# A nanobody against a rotifer EF-hand protein

The target was an EF-hand domain-containing protein from a bdelloid rotifer, possibly one domain of a longer chain.

Target sequence: MSSANEAANALPSNFDMNGLSKALSNPIQAFSMLDKNGDGRVTKEDLQSLLEQFGINGMAAKILSKYIFKQLDANGNGTIEPSDLVNAKGILSSLFKMKQGGGGF

Starting nanobody: EVQLVESGGGLVQPGGSLRLSCAASGRTSSTLYYGWFRQAPGKGRELVASINGYGPSTYYPDSVEGRFTISRDNAKRMVYLQMNSLRAEDTAVYYCAALARISPYYFRIYWGQGTQVTVSS

Predicted structure:
Amino acid sequence: MSSANEAANALPSNFDMNGLSKALSNPIQAFSMLDKNGDGRVTKEDLQSLLEQFGINGMAAKILSKYIFKQLDANGNGTIEPSDLVNAKGILSSLFKMKQGGGGF
Amino acid sequence: EVQLVESGGGLVQPGGSLRLSCAASGRTSSTLYYGWFRQAPGKGRELVASINGYGPSTYYPDSVEGRFTISRDNAKRMVYLQMNSLRAEDTAVYYCAALARISPYYFRIYWGQGTQVTVSS
Repeated sequence: MSSANEAANALPSNFDMNGLSKALSNPIQAFSMLDKNGDGRVTKEDLQSLLEQFGINGMAAKILSKYIFKQLDANGNGTIEPSDLVNAKGILSSLFKMKQGGGGF
Repeated sequence: EVQLVESGGGLVQPGGSLRLSCAASGRTSSTLYYGWFRQAPGKGRELVASINGYGPSTYYPDSVEGRFTISRDNAKRMVYLQMNSLRAEDTAVYYCAALARISPYYFRIYWGQGTQVTVSS
């Protein structure tokens, strides 16, 4: 089972992503919401917490944050640039379409 | 390290205007973004404007689009927020913020002390 399929299955079917999409539309806003402990790096735990803040349950948020973080961390160095944080919106949209389409991945 | 000091807040009537100023000092050359956030009592901070540290790109949420304008003067190390057509719901403490790269993999957001804006008849 691919990690994309696991992530899509974790996404709630009828979740309204408008608020989350707005939060991820601007780098300084996204960073301010994600770096709550002020350590200067966005971690997958930070992303999990943001997803939970927008109503995704803890197990689903953990699965989604792992997948999204991996996609955003293109170099595999554990660091996400503030400008790259807005790409999470597109990743979530793709997962939502995959879940709604009943895809055969 | 970046220090930010806001000024220009005050009491204004609905429909009025205010211009907020933010003086930046310290290592401002690595700032990626400046922003203005506001916080009303009992609410979280919300972004009302941002501008790239270098270059012209700006952002505004729908709630202030067309009424607020962020600008920057890098020579003076100043960031401004022009607020027009003010409404009671704009009442908040306004904070200047800077998102800076502090090392190759490390970023920090710096906050000013805040300036109170009160819109009241």

The site combined a largely nonpolar, helical patch (Pro27, Ile28, Phe31 and Pro82, bordered by Asn26, Gln29 and Ser32) with loops carrying Asp39, Gly40, Arg41, Thr79 and Glu81. Numbering runs sequentially along each chain, without an antibody scheme. All structures and binding outcomes here came from computation, and none was measured. Each step changed the nanobody and was compared with the parent sequence, the best design up to then.

Step 1. Y33M with F107Y was predicted to impair binding. In CDR1, Met33 lay against the target's Pro27 and Ile28, as tyrosine had. In CDR3, Tyr107 kept phenylalanine's contacts with the target's Phe31, Glu81 and Pro82 and its backbone hydrogen bond to Gly40, while adding a hydrogen bond to Glu81. These contacts did not explain the setback.

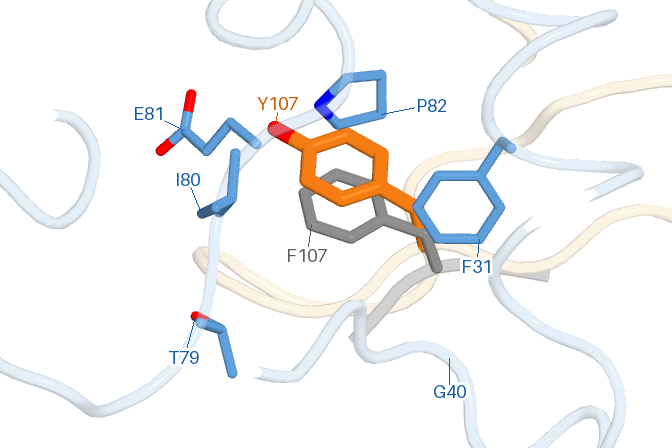
F107Y near the target's Phe31, Gly40, Glu81 and Pro82, with the old side chain gray, the new one orange and target residues blue. Each close-up shows one of several predicted models, with close polar atoms joined by dashes; some don't hold up in repeat predictions, and the text doesn't count them.

Step 2. The combination Y33M, Y105H and F107Y was expected to hurt. Position 105 in CDR3 traded contact with the target's Thr79 for a hydrogen bond to Glu81, while the binder's Arg101 lost its salt bridge to that glutamate. A neutral partner may have been a poor substitute for a charged one.

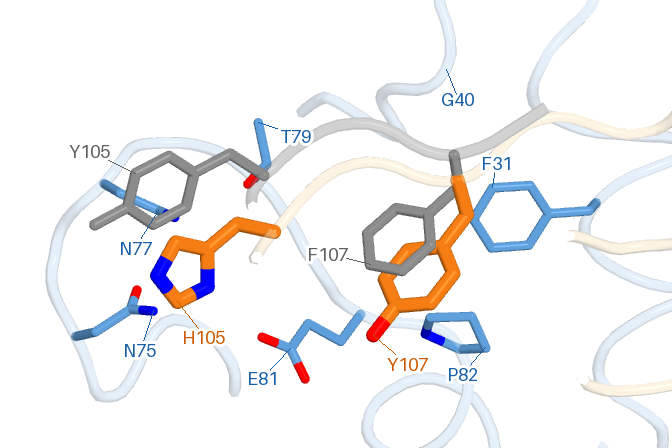
F107Y and Y105H with the target's Phe31, Thr79, Glu81 and Pro82.

Step 3. With L99M, Y105N and F107Q, the nanobody was predicted to bind far more weakly. No reliable complex emerged to inspect. In the parent, CDR3 residues Leu99 and Phe107 both covered the target's Phe31 and Pro82, a greasy surface that polar glutamine would probably suit poorly.

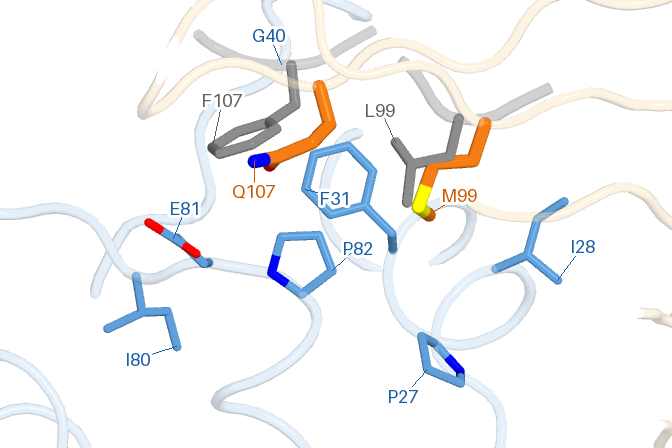
F107Q and L99M around the target's Ile28, Phe31 and Pro82.

Step 4. S50K and Y106V were expected to hurt badly. The binder could not be placed with confidence. Ser50 in CDR2 had hydrogen-bonded to the target's Asn26, and Tyr106 in CDR3 had rested on Gly40 and Arg41. Lysine may have been too long for the first site, or valine too short for the second.

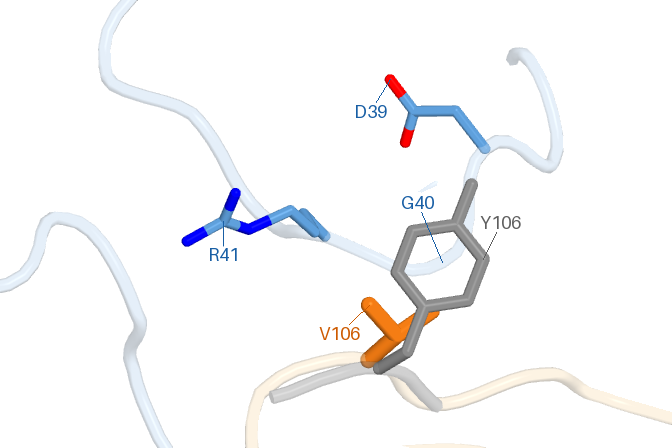
Y106V laid onto the earlier design's pose, beside the target's Asp39, Gly40 and Arg41.

Step 5. A large loss of binding was predicted for L99T, Y105L and Y106K. The binding arrangement was again uncertain. Threonine is shorter and more polar than leucine, so it may have left the target's Ile28, Phe31 and Pro82 poorly covered, though the other changes could also have been responsible.

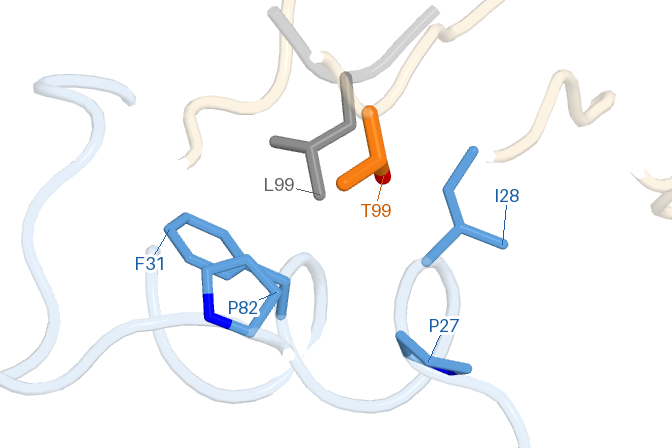
L99T with the target's Pro27, Ile28, Phe31 and Pro82.

Step 6. Y33S, S50R and R101H were predicted to impair binding severely. No dependable structure resulted. The changes removed the ring lying on the target's Pro27 and Ile28 and the arginine paired with Glu81. As in step 4, they also put a long, positive side chain near Asn26, where space may have been limited.

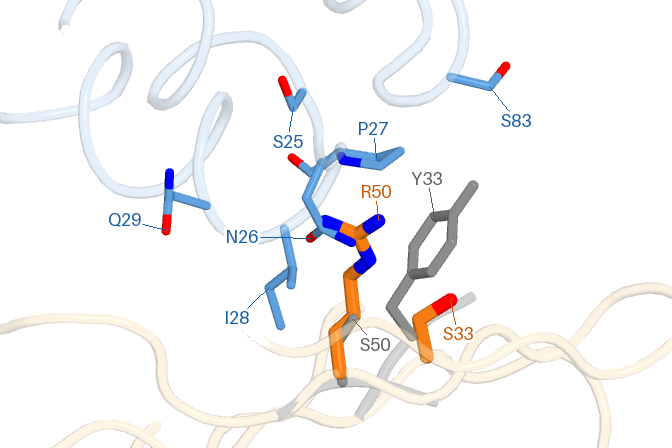
S50R and Y33S laid onto the earlier design's pose, near the target's Asn26, Pro27 and Ile28.

Step 7. The variant carrying L32D, S50T and Y106M was predicted to bind much more weakly. In CDR1, Asp32 lost leucine's glancing contact with the target's Pro82, and Met106 reached Gly40 but no longer Arg41. Thr50 kept the hydrogen bond to the target's Asn26 and added contact with Ile28, which did not rescue the combination.

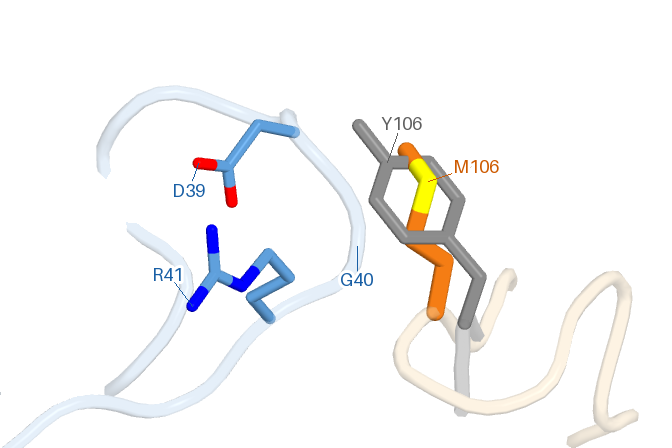
Y106M beside the target's Asp39, Gly40 and Arg41.

Step 8. Y34F with Y105I was predicted to improve binding, and this became the parent sequence. Phe34 in CDR1 only grazed the target's Ile28, and Ile105 met Thr79, just as the tyrosines had. The gains lay in the framework, where Phe37 now touched the target's Gln29 and Leu47 formed a backbone hydrogen bond to it. The binder may have seated differently, through either change or both.

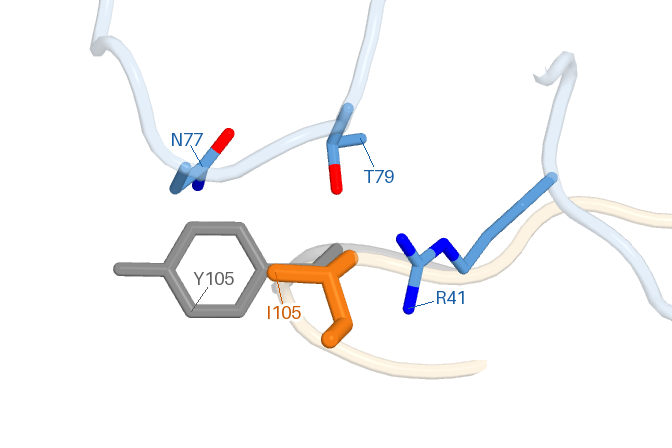
Y105I near the target's Arg41, Asn77 and Thr79.

Step 9. Weaker binding was predicted for Y33H, I105G and Y106R. His33 preserved contact with the target's Pro27 and Ile28, but Gly105 only skimmed Thr79. Arg106 hydrogen-bonded to the backbone of the target's Asp39 and lay against Arg41, bringing like charges together. The recent framework gains at Gln29 disappeared.

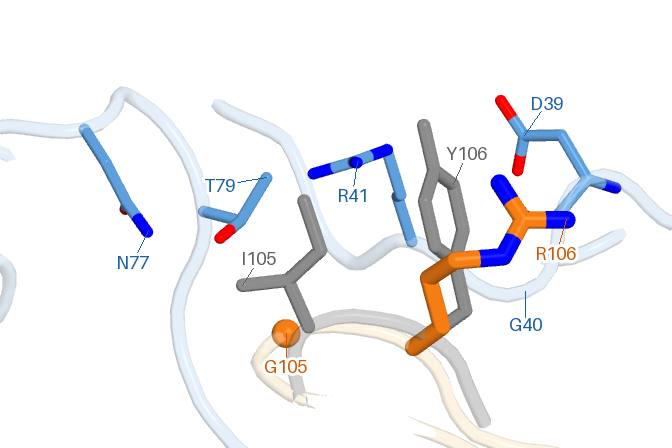
Y106R and I105G with the target's Asp39, Gly40, Arg41 and Thr79.

Step 10. I105Y and F107Y together were expected to hurt. The restored Tyr105 leaned on the target's Asn77 instead of Thr79, and Tyr107 again bonded to Glu81. That bond did not guarantee a gain, perhaps because a hydroxyl and a carboxylate must give up favorable contacts with water to pair.

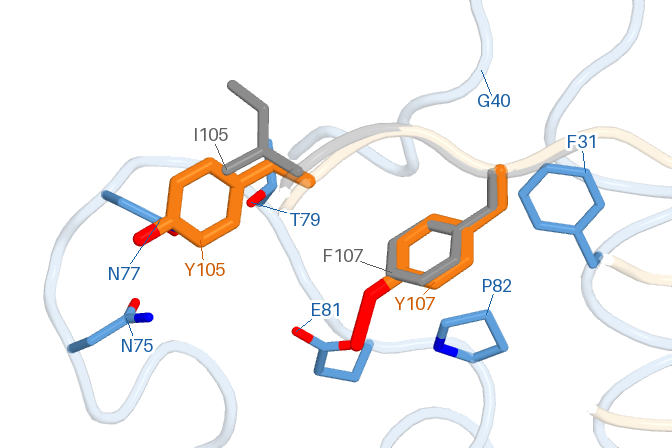
F107Y and I105Y with the target's Phe31, Asn77, Thr79 and Glu81.

Step 11. Y33I plus I105G was predicted to impair binding. Ile33 still covered the target's Pro27 and Ile28, whereas Gly105 left Thr79 and the framework gains at Gln29 vanished again. Glycine has no side chain and makes a backbone more flexible, so it may have loosened CDR3 here and in step 9.

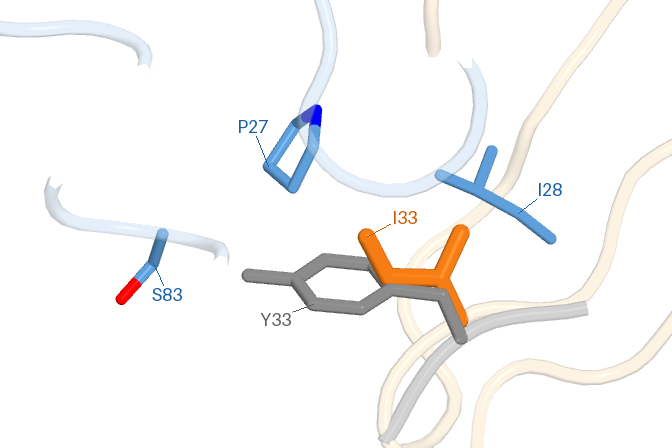
Y33I beside the target's Pro27, Ile28 and Ser83.

Step 12. Y33F, A97V and F107Y were expected to hurt considerably. Phe33 kept tyrosine's contacts, and Tyr107 hydrogen-bonded to the target's Glu81. Val97, at the base of CDR3, pressed against the target's Ile28, while the binder's Leu47 lost both that residue and its bond to Gln29. The added bulk may have displaced the framework.

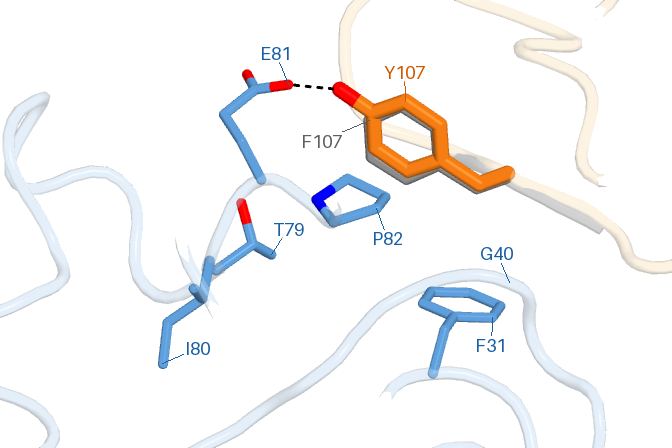
F107Y among the target's Phe31, Gly40, Glu81 and Pro82.

Step 13. With I105H, Y106R and F107Y, binding was predicted to be far weaker. The new side chains hydrogen-bonded to the target's Asn77, Asp39 backbone and Glu81, respectively. However, Arg106 sat close to the target's positive Arg41, and the framework gains at Gln29 were lost. Extra polar bonds along the loops apparently could not compensate.

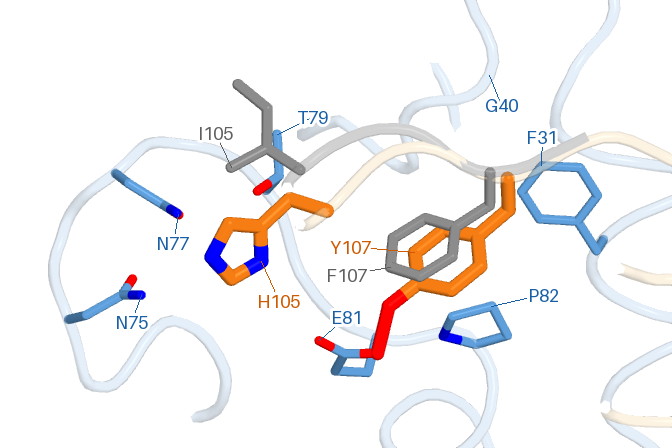
F107Y and I105H with the target's Phe31, Asn77, Thr79 and Glu81.

Step 14. The variant with Y33E, S50A and Y106R was predicted to bind more tightly and became the parent sequence. Glu33 kept contact with the target's Ile28 and hydrogen-bonded to its backbone and to Asn26, while Ala50 gave up serine's bond to Asn26. A carboxylate suits the start of a helix, where backbone NH groups lack partners. Arg106 bonded to the target's Asp39 backbone and lay along Gly40 and Arg41, despite the like charge. Arginine had appeared there in two unfavorable steps, so Glu33 was a plausible source of the gain, but it was never tested alone.

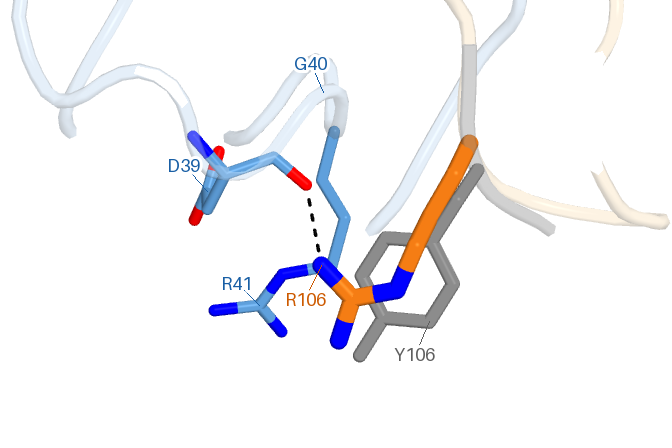
Y106R beside the target's Asp39, Gly40 and Arg41.

Step 15. A98V with F107L was predicted to impair binding greatly. Val98 in CDR3 merely brushed the target's Ile28, like alanine before it. Leu107 retained the target's Phe31 and Pro82 and the Gly40 backbone bond, but lost Glu81. Leucine may have filled this space less well than a flat ring, or valine may have disturbed the loop's base.

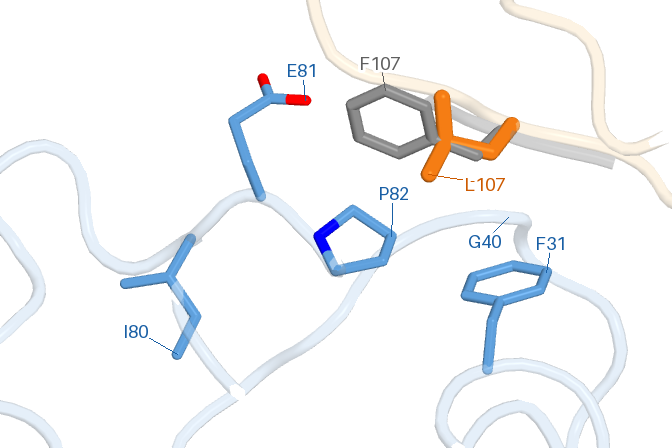
F107L among the target's Phe31, Gly40, Glu81 and Pro82.

Step 16. Much weaker binding was predicted for Y59A, I105V and I109S. In CDR2, Ala59 lost tyrosine's hold on the target's Ser25 and Asn26. In CDR3, Ser109 withdrew from the target's Ile28 and scarcely reached Phe31 and Ser32, while position 105 stayed marginal. Glu33 also lost its bond to the Ile28 backbone. The smaller side chains probably left the helical patch underpacked.

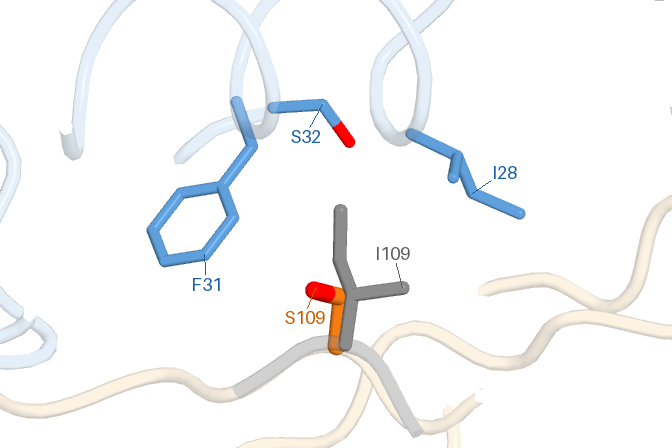
I109S near the target's Ile28, Phe31 and Ser32.

Step 17. I105H and F107Y were expected to hurt substantially. His105 touched the target's loops as lightly as isoleucine had, Tyr107 added its bond to Glu81, and the binder's Arg106 slipped off Gly40. Such modest shifts did not account for the size of the effect.

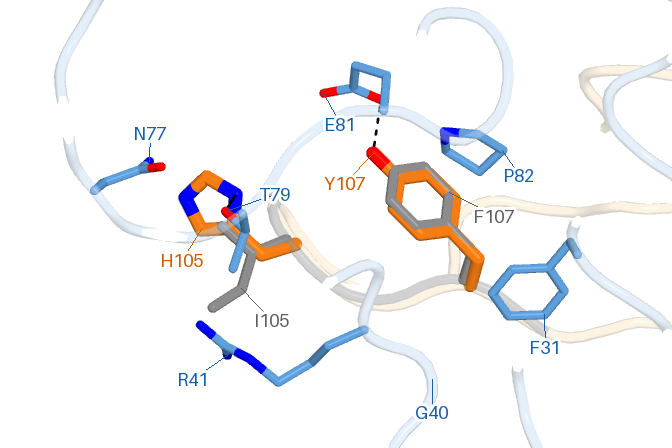
F107Y and I105H with the target's Phe31, Gly40, Thr79 and Glu81.

Step 18. E33H with I105G was predicted to weaken binding sharply. His33 touched the target's Pro27 but lost glutamate's bonds to Asn26 and the Ile28 backbone, and the binder's Leu47 left both residues. A new salt bridge from the binder's Asp62 to the target's Lys22 did not compensate. This supported a role for Glu33, though Gly105 may have contributed.

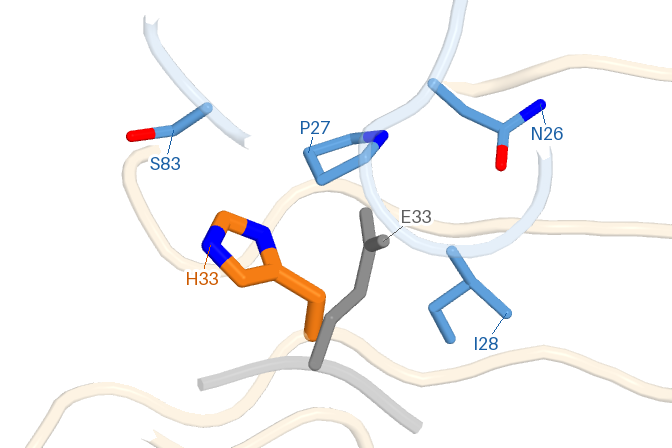
E33H near the target's Asn26, Pro27 and Ile28.

The best design overall came from step 14. It carried Y33E, Y34F, S50A, Y105I and Y106R, had a confidently modelled interface, and was predicted to bind far more tightly than the starting nanobody.

Final nanobody: EVQLVESGGGLVQPGGSLRLSCAASGRTSSTLEFGWFRQAPGKGRELVAAINGYGPSTYYPDSVEGRFTISRDNAKRMVYLQMNSLRAEDTAVYYCAALARISPIRFRIYWGQGTQVTVSS

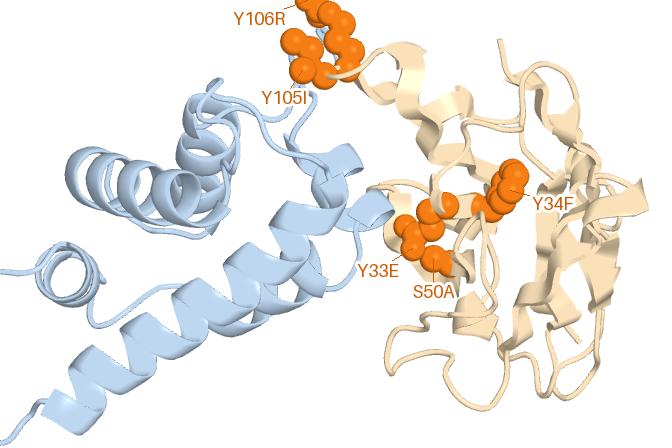
The final complex, with the target pale blue, the binder pale orange and side chains that differ from the start as orange spheres.

Because changes always came in groups, the lessons for single positions remained inferences. The predictions favored substantial nonpolar side chains over the target's Ile28, Phe31 and Pro82, supplied by Leu99, Phe107 and Ile109, with framework residues Phe37 and Leu47 also covering Ile28. Around that core, they favored glutamate at binder position 33 to bond with Asn26 and the Ile28 backbone, a small residue at 50, and Tyr59 against Ser25 and Asn26. Toward the target's loops, the preferred design paired Arg101 with Glu81, bonded Arg106 to the Asp39 backbone and Phe107's backbone to Gly40, and kept isoleucine at the peripheral position 105.

The predictions went against variants with smaller or polar residues in the nonpolar core, long positive side chains at 50, valine at 97 or 98, or glycine or histidine at 105. Every variant with tyrosine at 107 also fell behind its parent, even when it gained a hydrogen bond to the target's Glu81.